# Refining a Minibinder Against a Cupin

The starting design was a 73-residue minibinder with three helices, set against a cupin from unclassified Chloroflexota.

Target sequence: MSRPELEARLRSEGLDAGAWSNGPGDRYAAHLHGYDKVLVCTAGSIRFGLPEHGGSAVLAVGDRLDLPAGTTHDAVVGPAGVTCLEADLPAGRLAELCRRVAGEW

Starting binder: DAELRFHRELARRYVRFARERGLEAAGAGYSRFRRLRRRVADAFRREMLRRYRSPRSRRLIGDFFYQSFFSPV

Here is the predicted structure of the unmutated complex.
Amino acid sequence: MSRPELEARLRSEGLDAGAWSNGPGDRYAAHLHGYDKVLVCTAGSIRFGLPEHGGSAVLAVGDRLDLPAGTTHDAVVGPAGVTCLEADLPAGRLAELCRRVAGEW
Amino acid sequence: DAELRFHRELARRYVRFARERGLEAAGAGYSRFRRLRRRVADAFRREMLRRYRSPRSRRLIGDFFYQSFFSPV
């Protein structure tokens, strides 16, 4: 799946996304946001640790994470780096914390 | 974790603060929404710093603001 195709899928849900990239092995300490995020991996990979939900979510190309406000998470960027599309929403727009596999969303 | 618990409370207060300022209705493109959110977050930060005077609370508020609104993840 291409980035324009993934952007179009997000836009069909009313989600307008920007992109960002991080380098191989970059780590981000546990924190949380006061707004909702939708993240889609378009290159490489990233692992989100979800300590209050008993696990983690790895995003490969095409995978999506719905990240509601107040969800504690950390992150480790994969060995090839990562590029993600991010759409930000007011808190309360996402129904639940949810990882969606490429092709299933 | 006392710091994450305080940050969670700040996030809950921020949600109410932002709703009162109409951020919930902002549906413009990614860049416009982030700019508006940042202005509202700045106002929230100033309000919390007026309320919480101790050096520790002020540090935790600053950390929340940076991590919540400037961290890429």

All structures and outcomes here were a prediction model's estimates, and none was measured.

On helix 1, binder R8 lay against target L32, formed a salt bridge with E52 and hydrogen-bonded to T72, while binder Y14 and V15 covered target G34. On helix 2, binder F33 rested on target D88, L89 and P90, and binder R34 paired with the target's acidic E86 and D88. Helix 3 ran along target loop residues H31 to Y35. At the binder's tip, V73 nestled among target W20, Y28, F48 and A75.

## Round 1: Y30→N

Y30→N, in helix 2, performed about as well as the starting design in silico. The tyrosine had covered target D16, A17, G18 and E86, with a backbone hydrogen bond to D16. Asparagine only grazed D16, although binder A26 gained a backbone hydrogen bond to target R93. The ring seemed dispensable, but the starting design remained the parent sequence.

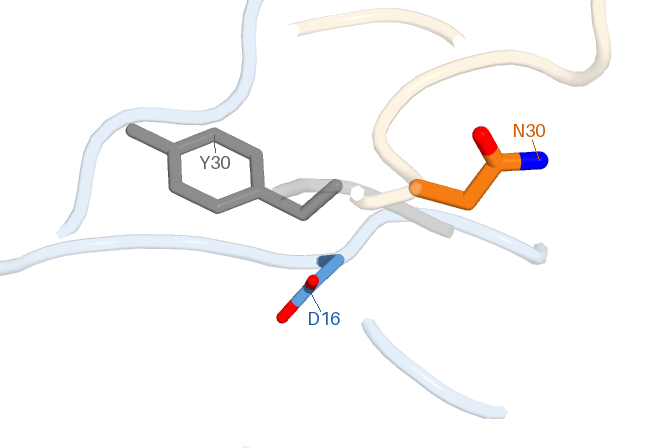
Y30→N near target D16, with the old binder overlaid on the new pose, the old side chain gray, the new one orange and target residues blue. Throughout, dashed lines are the polar contacts of just the one model drawn; a bond that most other predictions lack is treated as absent in the text.

## Round 2: H7→D + R8→N

The helix 1 pair H7→D + R8→N badly underperformed in silico and was dropped. No reliable pose emerged. H7 had only brushed target L32, but asparagine was probably too short and too neutral to replace R8 opposite target E52. Either replacement could have done the damage.

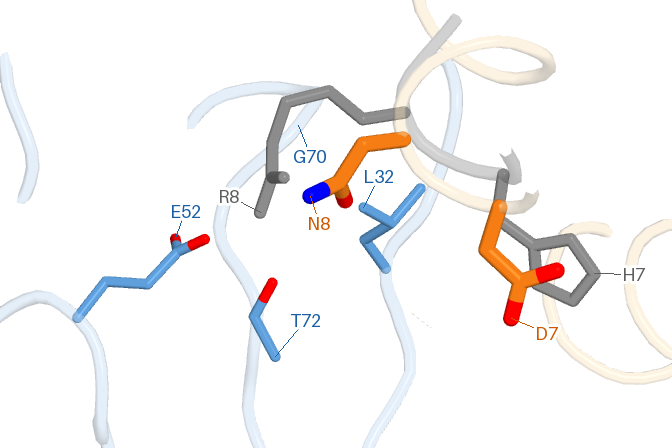
H7→D + R8→N with target L32, E52, G70 and T72.

## Round 3: F33→D

With F33→D in helix 2, the design underperformed by a wide margin in silico and could not be placed confidently. Aspartate removed the ring that had covered target L89 and P90 and would have brought a negative charge beside target D88. Lost nonpolar contact and repulsion were both plausible causes. F33 stayed.

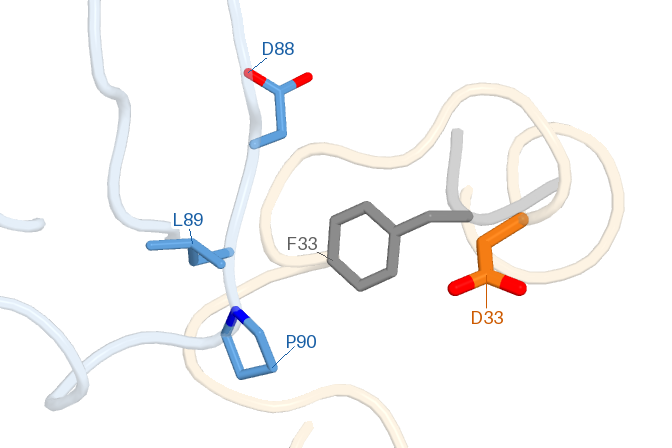
F33→D overlaid on the earlier pose, beside target D88, L89 and P90.

## Round 4: L23→S + F64→H + F69→L

L23→S + F64→H + F69→L greatly underperformed in silico, gave no trustworthy pose and was discarded. Loop residue L23 had skimmed target P90. On helix 3, F64 had skimmed target L32, and F69 had leaned on target Y35. Losing that aromatic pairing may have hurt, but the replacements could not be judged separately.

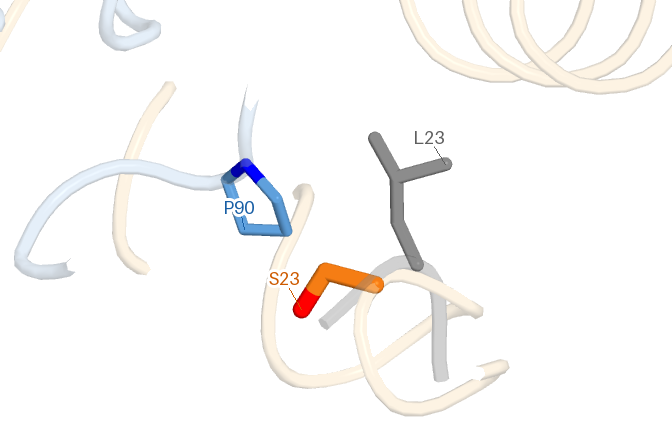
L23→S overlaid on the earlier pose, near target P90.

## Round 5: F33→L + F64→T + V73→T

The parent sequence far outperformed F33→L + F64→T + V73→T in silico and was retained. The variant's placement was uncertain. Helices 2 and 3 each lost an aromatic ring, and the terminal threonine would have put a hydroxyl among target W20, Y28 and F48. Reduced hydrophobic contact was a likely shared cause.

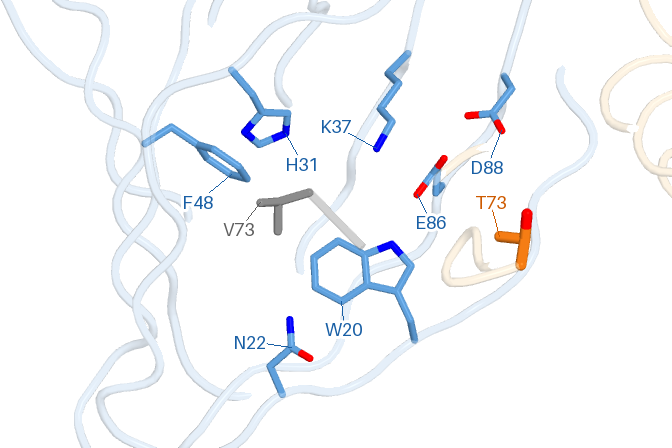
V73→T overlaid on the earlier pose, among target residues including W20, N22, K37 and F48.

## Round 6: H7→F

On its own, H7→F underperformed severely in silico and was rejected. Like histidine, phenylalanine scarcely reached target L32 from helix 1. Elsewhere, binder L4 met target T72, and binder Y30 shifted from target D16, A17 and G18 toward A87 and D88. The local contacts did not explain so large a loss.

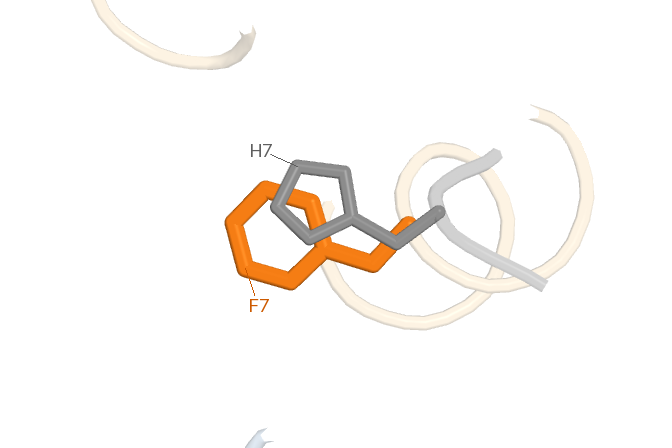
H7→F, with no target residue close enough to draw.

## Round 7: L4→W + R8→A

L4→W + R8→A, both in helix 1, heavily underperformed in silico, yielded no dependable pose and was set aside. Alanine could not reproduce the arginine's bonds to target E52 and T72. Tryptophan may also have crowded target A30, H31, L32 and T72, which L4 had only brushed.

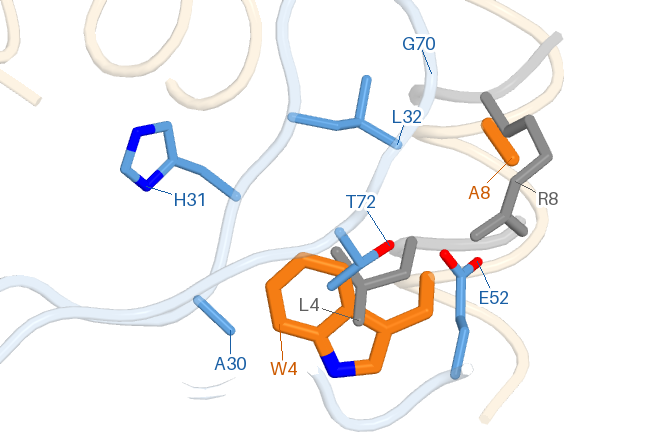
L4→W + R8→A with target A30, H31, L32, E52, G70 and T72.

## Round 8: R8→K

R8→K outperformed the parent sequence in silico and was carried forward. Lysine preserved the contact with target L32 and the salt bridge to E52, but hydrogen-bonded to the backbone of G70 in place of T72. Binder L4 now settled against target T72. A long, positive side chain still suited this site, and lysine's smaller tip perhaps fitted the target loop more comfortably.

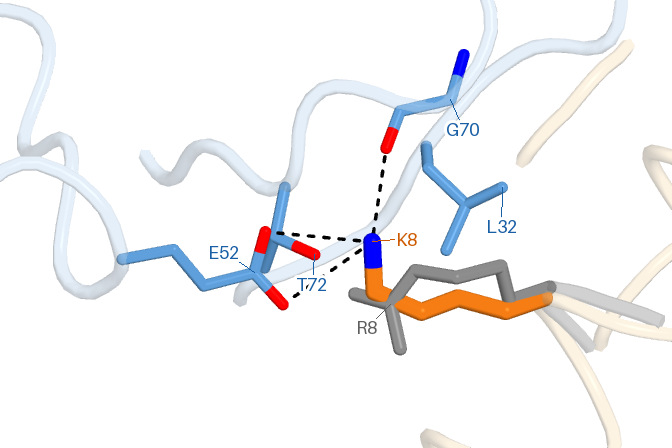
R8→K with target L32, E52, G70 and T72.

## Round 9: H7→L + R19→A

In silico, H7→L + R19→A underperformed markedly, and neither helix 1 replacement was kept. Position 7 still only grazed target L32, and position 19 had no lasting target contact before or after. Binder F64 gained contact with target L32, but binder L4, V15 and Y30 lost theirs with target T72, G34 and E86, respectively, suggesting an indirect effect.

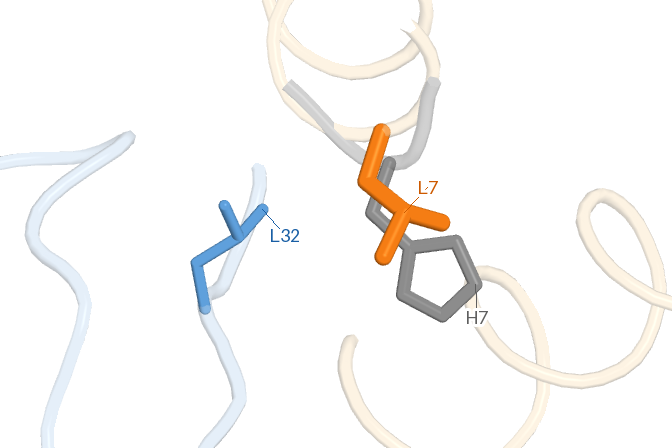
H7→L near target L32.

## Round 10: R37→M

R37→M, in helix 2, came out about level in silico, so the parent sequence stood. Methionine lay against target Y35 as arginine had, but gave up the salt bridge to D88. Binder S68 also lost its hydrogen bond to the target L32 backbone. The charge appeared unnecessary, perhaps because binder R34 already paired with target D88.

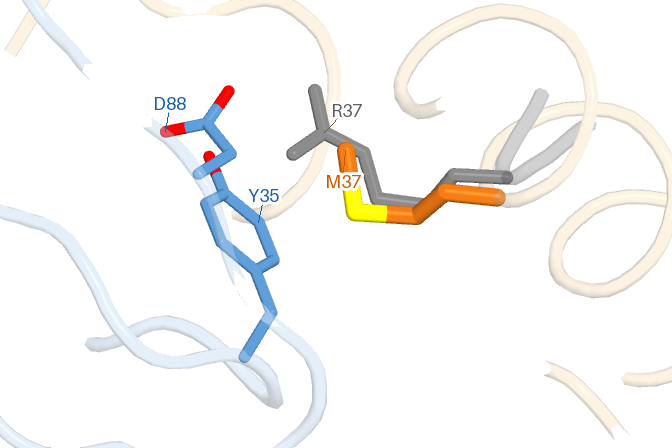
R37→M beside target Y35 and D88.

## Round 11: R37→M + G62→A

The combination R37→M + G62→A outperformed the parent sequence in silico and took its place. Methionine again kept target Y35 and lost the D88 salt bridge, while position 62 made no steady target contact in either form. Since R37→M alone had been neutral, the gain pointed to G62→A, at least alongside methionine. Alanine favors helices more than glycine does and may have steadied helix 3.

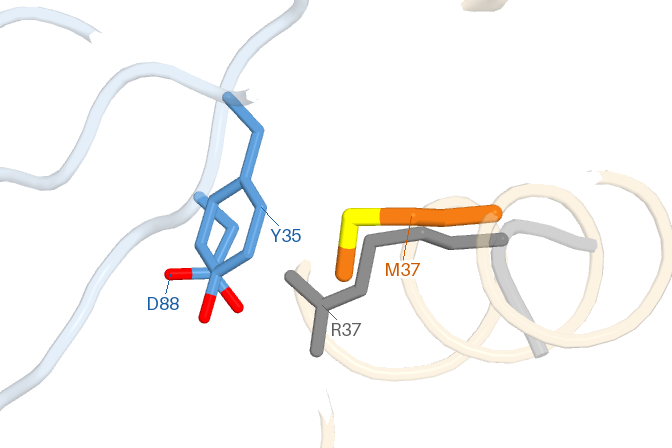
R37→M with target Y35 and D88.

## Round 12: Y30→N

Tried on the updated parent sequence, Y30→N made little difference in silico and was not adopted. The backbone hydrogen bond with target D16 and the contacts with A17, G18 and E86 gave way to faint touches on D16 and D88. As in round 1, a well-connected side chain seemed to contribute little.

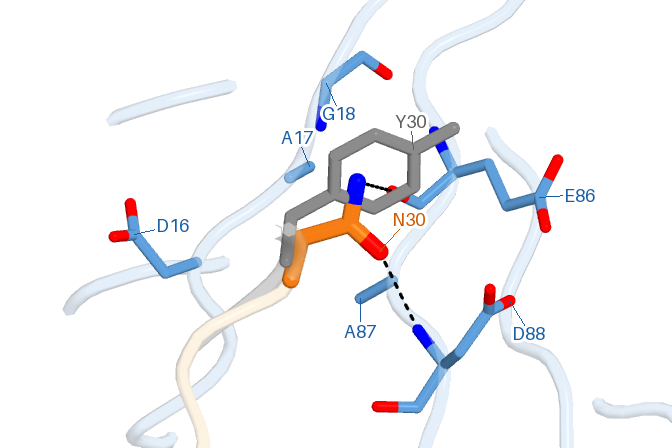
Y30→N with target D16, A17, G18, E86, A87 and D88.

## Round 13: M37→F + F69→L + V73→I

M37→F + F69→L + V73→I underperformed drastically in silico and was abandoned, having produced no credible pose. Binder M37 and F69 had both rested on target Y35, so both were reshaped at once. Isoleucine may also have overfilled the target's aromatic pocket around the binder's terminus, though no single cause was isolated.

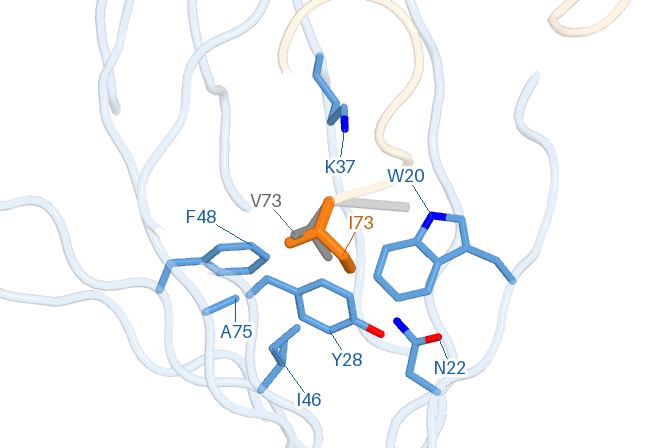
V73→I among target residues including W20, Y28, F48 and A75.

## Round 14: V15→A

With V15→A in helix 1, the design outperformed the parent sequence in silico and succeeded it. Valine had pressed on target G34 and A91, which alanine hardly reached. Binder H7, E24 and M37 gained contacts with target L32, P90 and D88, respectively, although binder S68 lost hydrogen bonds to target H33 and G34. The smaller side chain may have let the binder reseat itself.

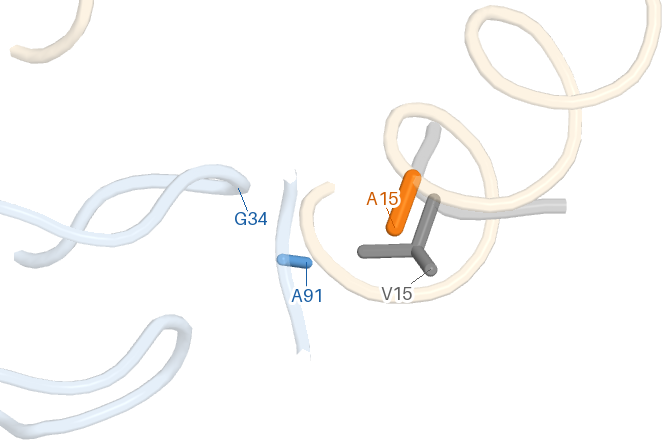
V15→A near target G34 and A91.

## Round 15: A25→S + F33→L

A25→S + F33→L sharply underperformed in silico and was not retained. Loop position 25 still lacked steady target contact. Leucine at position 33 kept target D88 but lost L89 and P90, and new hydrogen bonds from binder S68 and S71 evidently did not compensate. The missing ring was the likelier cause, though F33→L was never tested alone.

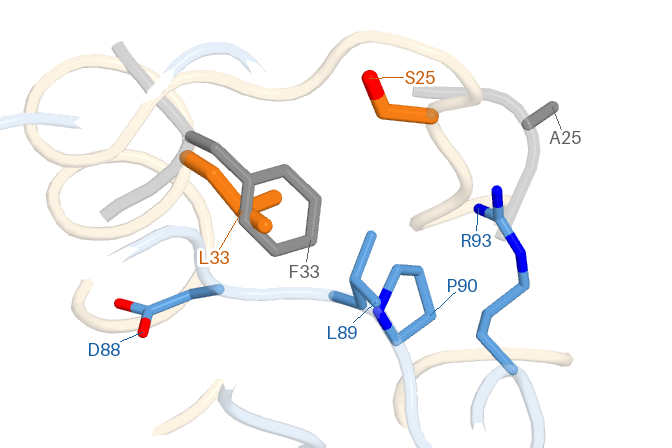
A25→S + F33→L with target D88, L89, P90 and R93.

## Round 16: H7→L + A25→S + L36→E

H7→L + A25→S + L36→E outperformed the parent sequence in silico, and all three were kept. S25 now lay against target L89, L7 eased away from target L32, and E36 on helix 2 made no steady target contact. Binder E24 traded contact with target P90 for a salt bridge to R93, and binder S68 regained its hydrogen bond to target G34. A better-seated loop was a plausible explanation, but the credit could not be divided. H7→L and A25→S had each appeared in a losing combination, showing how little such losses establish about individual replacements.

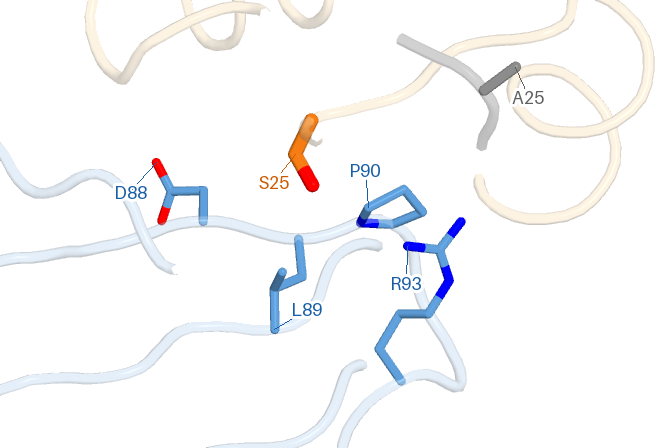
A25→S near target D88, L89, P90 and R93, with the old binder overlaid on the new pose.

## What the target wants from a binder

The best design came from round 16 and far outperformed the start in silico, with a confidently predicted interface. It carried H7→L + R8→K + V15→A + A25→S + L36→E + R37→M + G62→A.

Final binder: DAELRFLKELARRYARFARERGLESAGAGYSRFRREMRRVADAFRREMLRRYRSPRSRRLIADFFYQSFFSPV

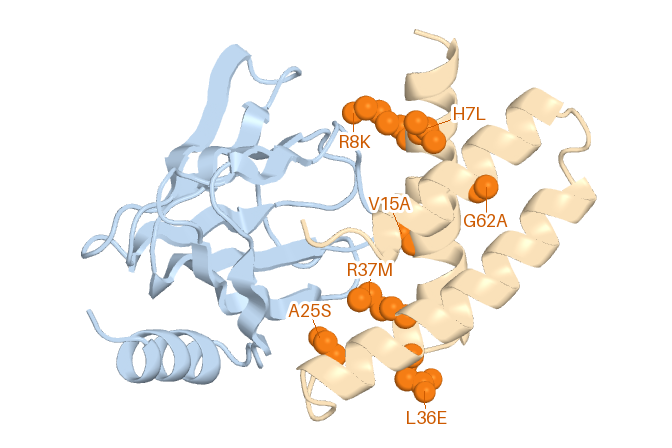
The final complex, with the target pale blue, the binder pale orange and side chains that differ from the start as orange spheres.

The predictions favored a long, positive side chain at binder position 8, preferably lysine, facing target E52, and phenylalanine at 33 across target D88, L89 and P90. Every improved design also kept binder R34 opposite target E86 and D88, binder S68 and aromatic F69 beside target Y35, and the small, hydrophobic binder V73 in the pocket around target W20 and F48. None of these four was varied alone.

Around that core, the predictions favored alanine at binder positions 15 and 62, and a loop whose E24 and S25 met target R93 and L89. Binder position 37 accepted arginine or methionine, and position 30 tolerated asparagine. The predictions disfavored aspartate at 33 and phenylalanine at 7, along with combinations that removed the charge at 8, put leucine at 33 or 69, or altered V73.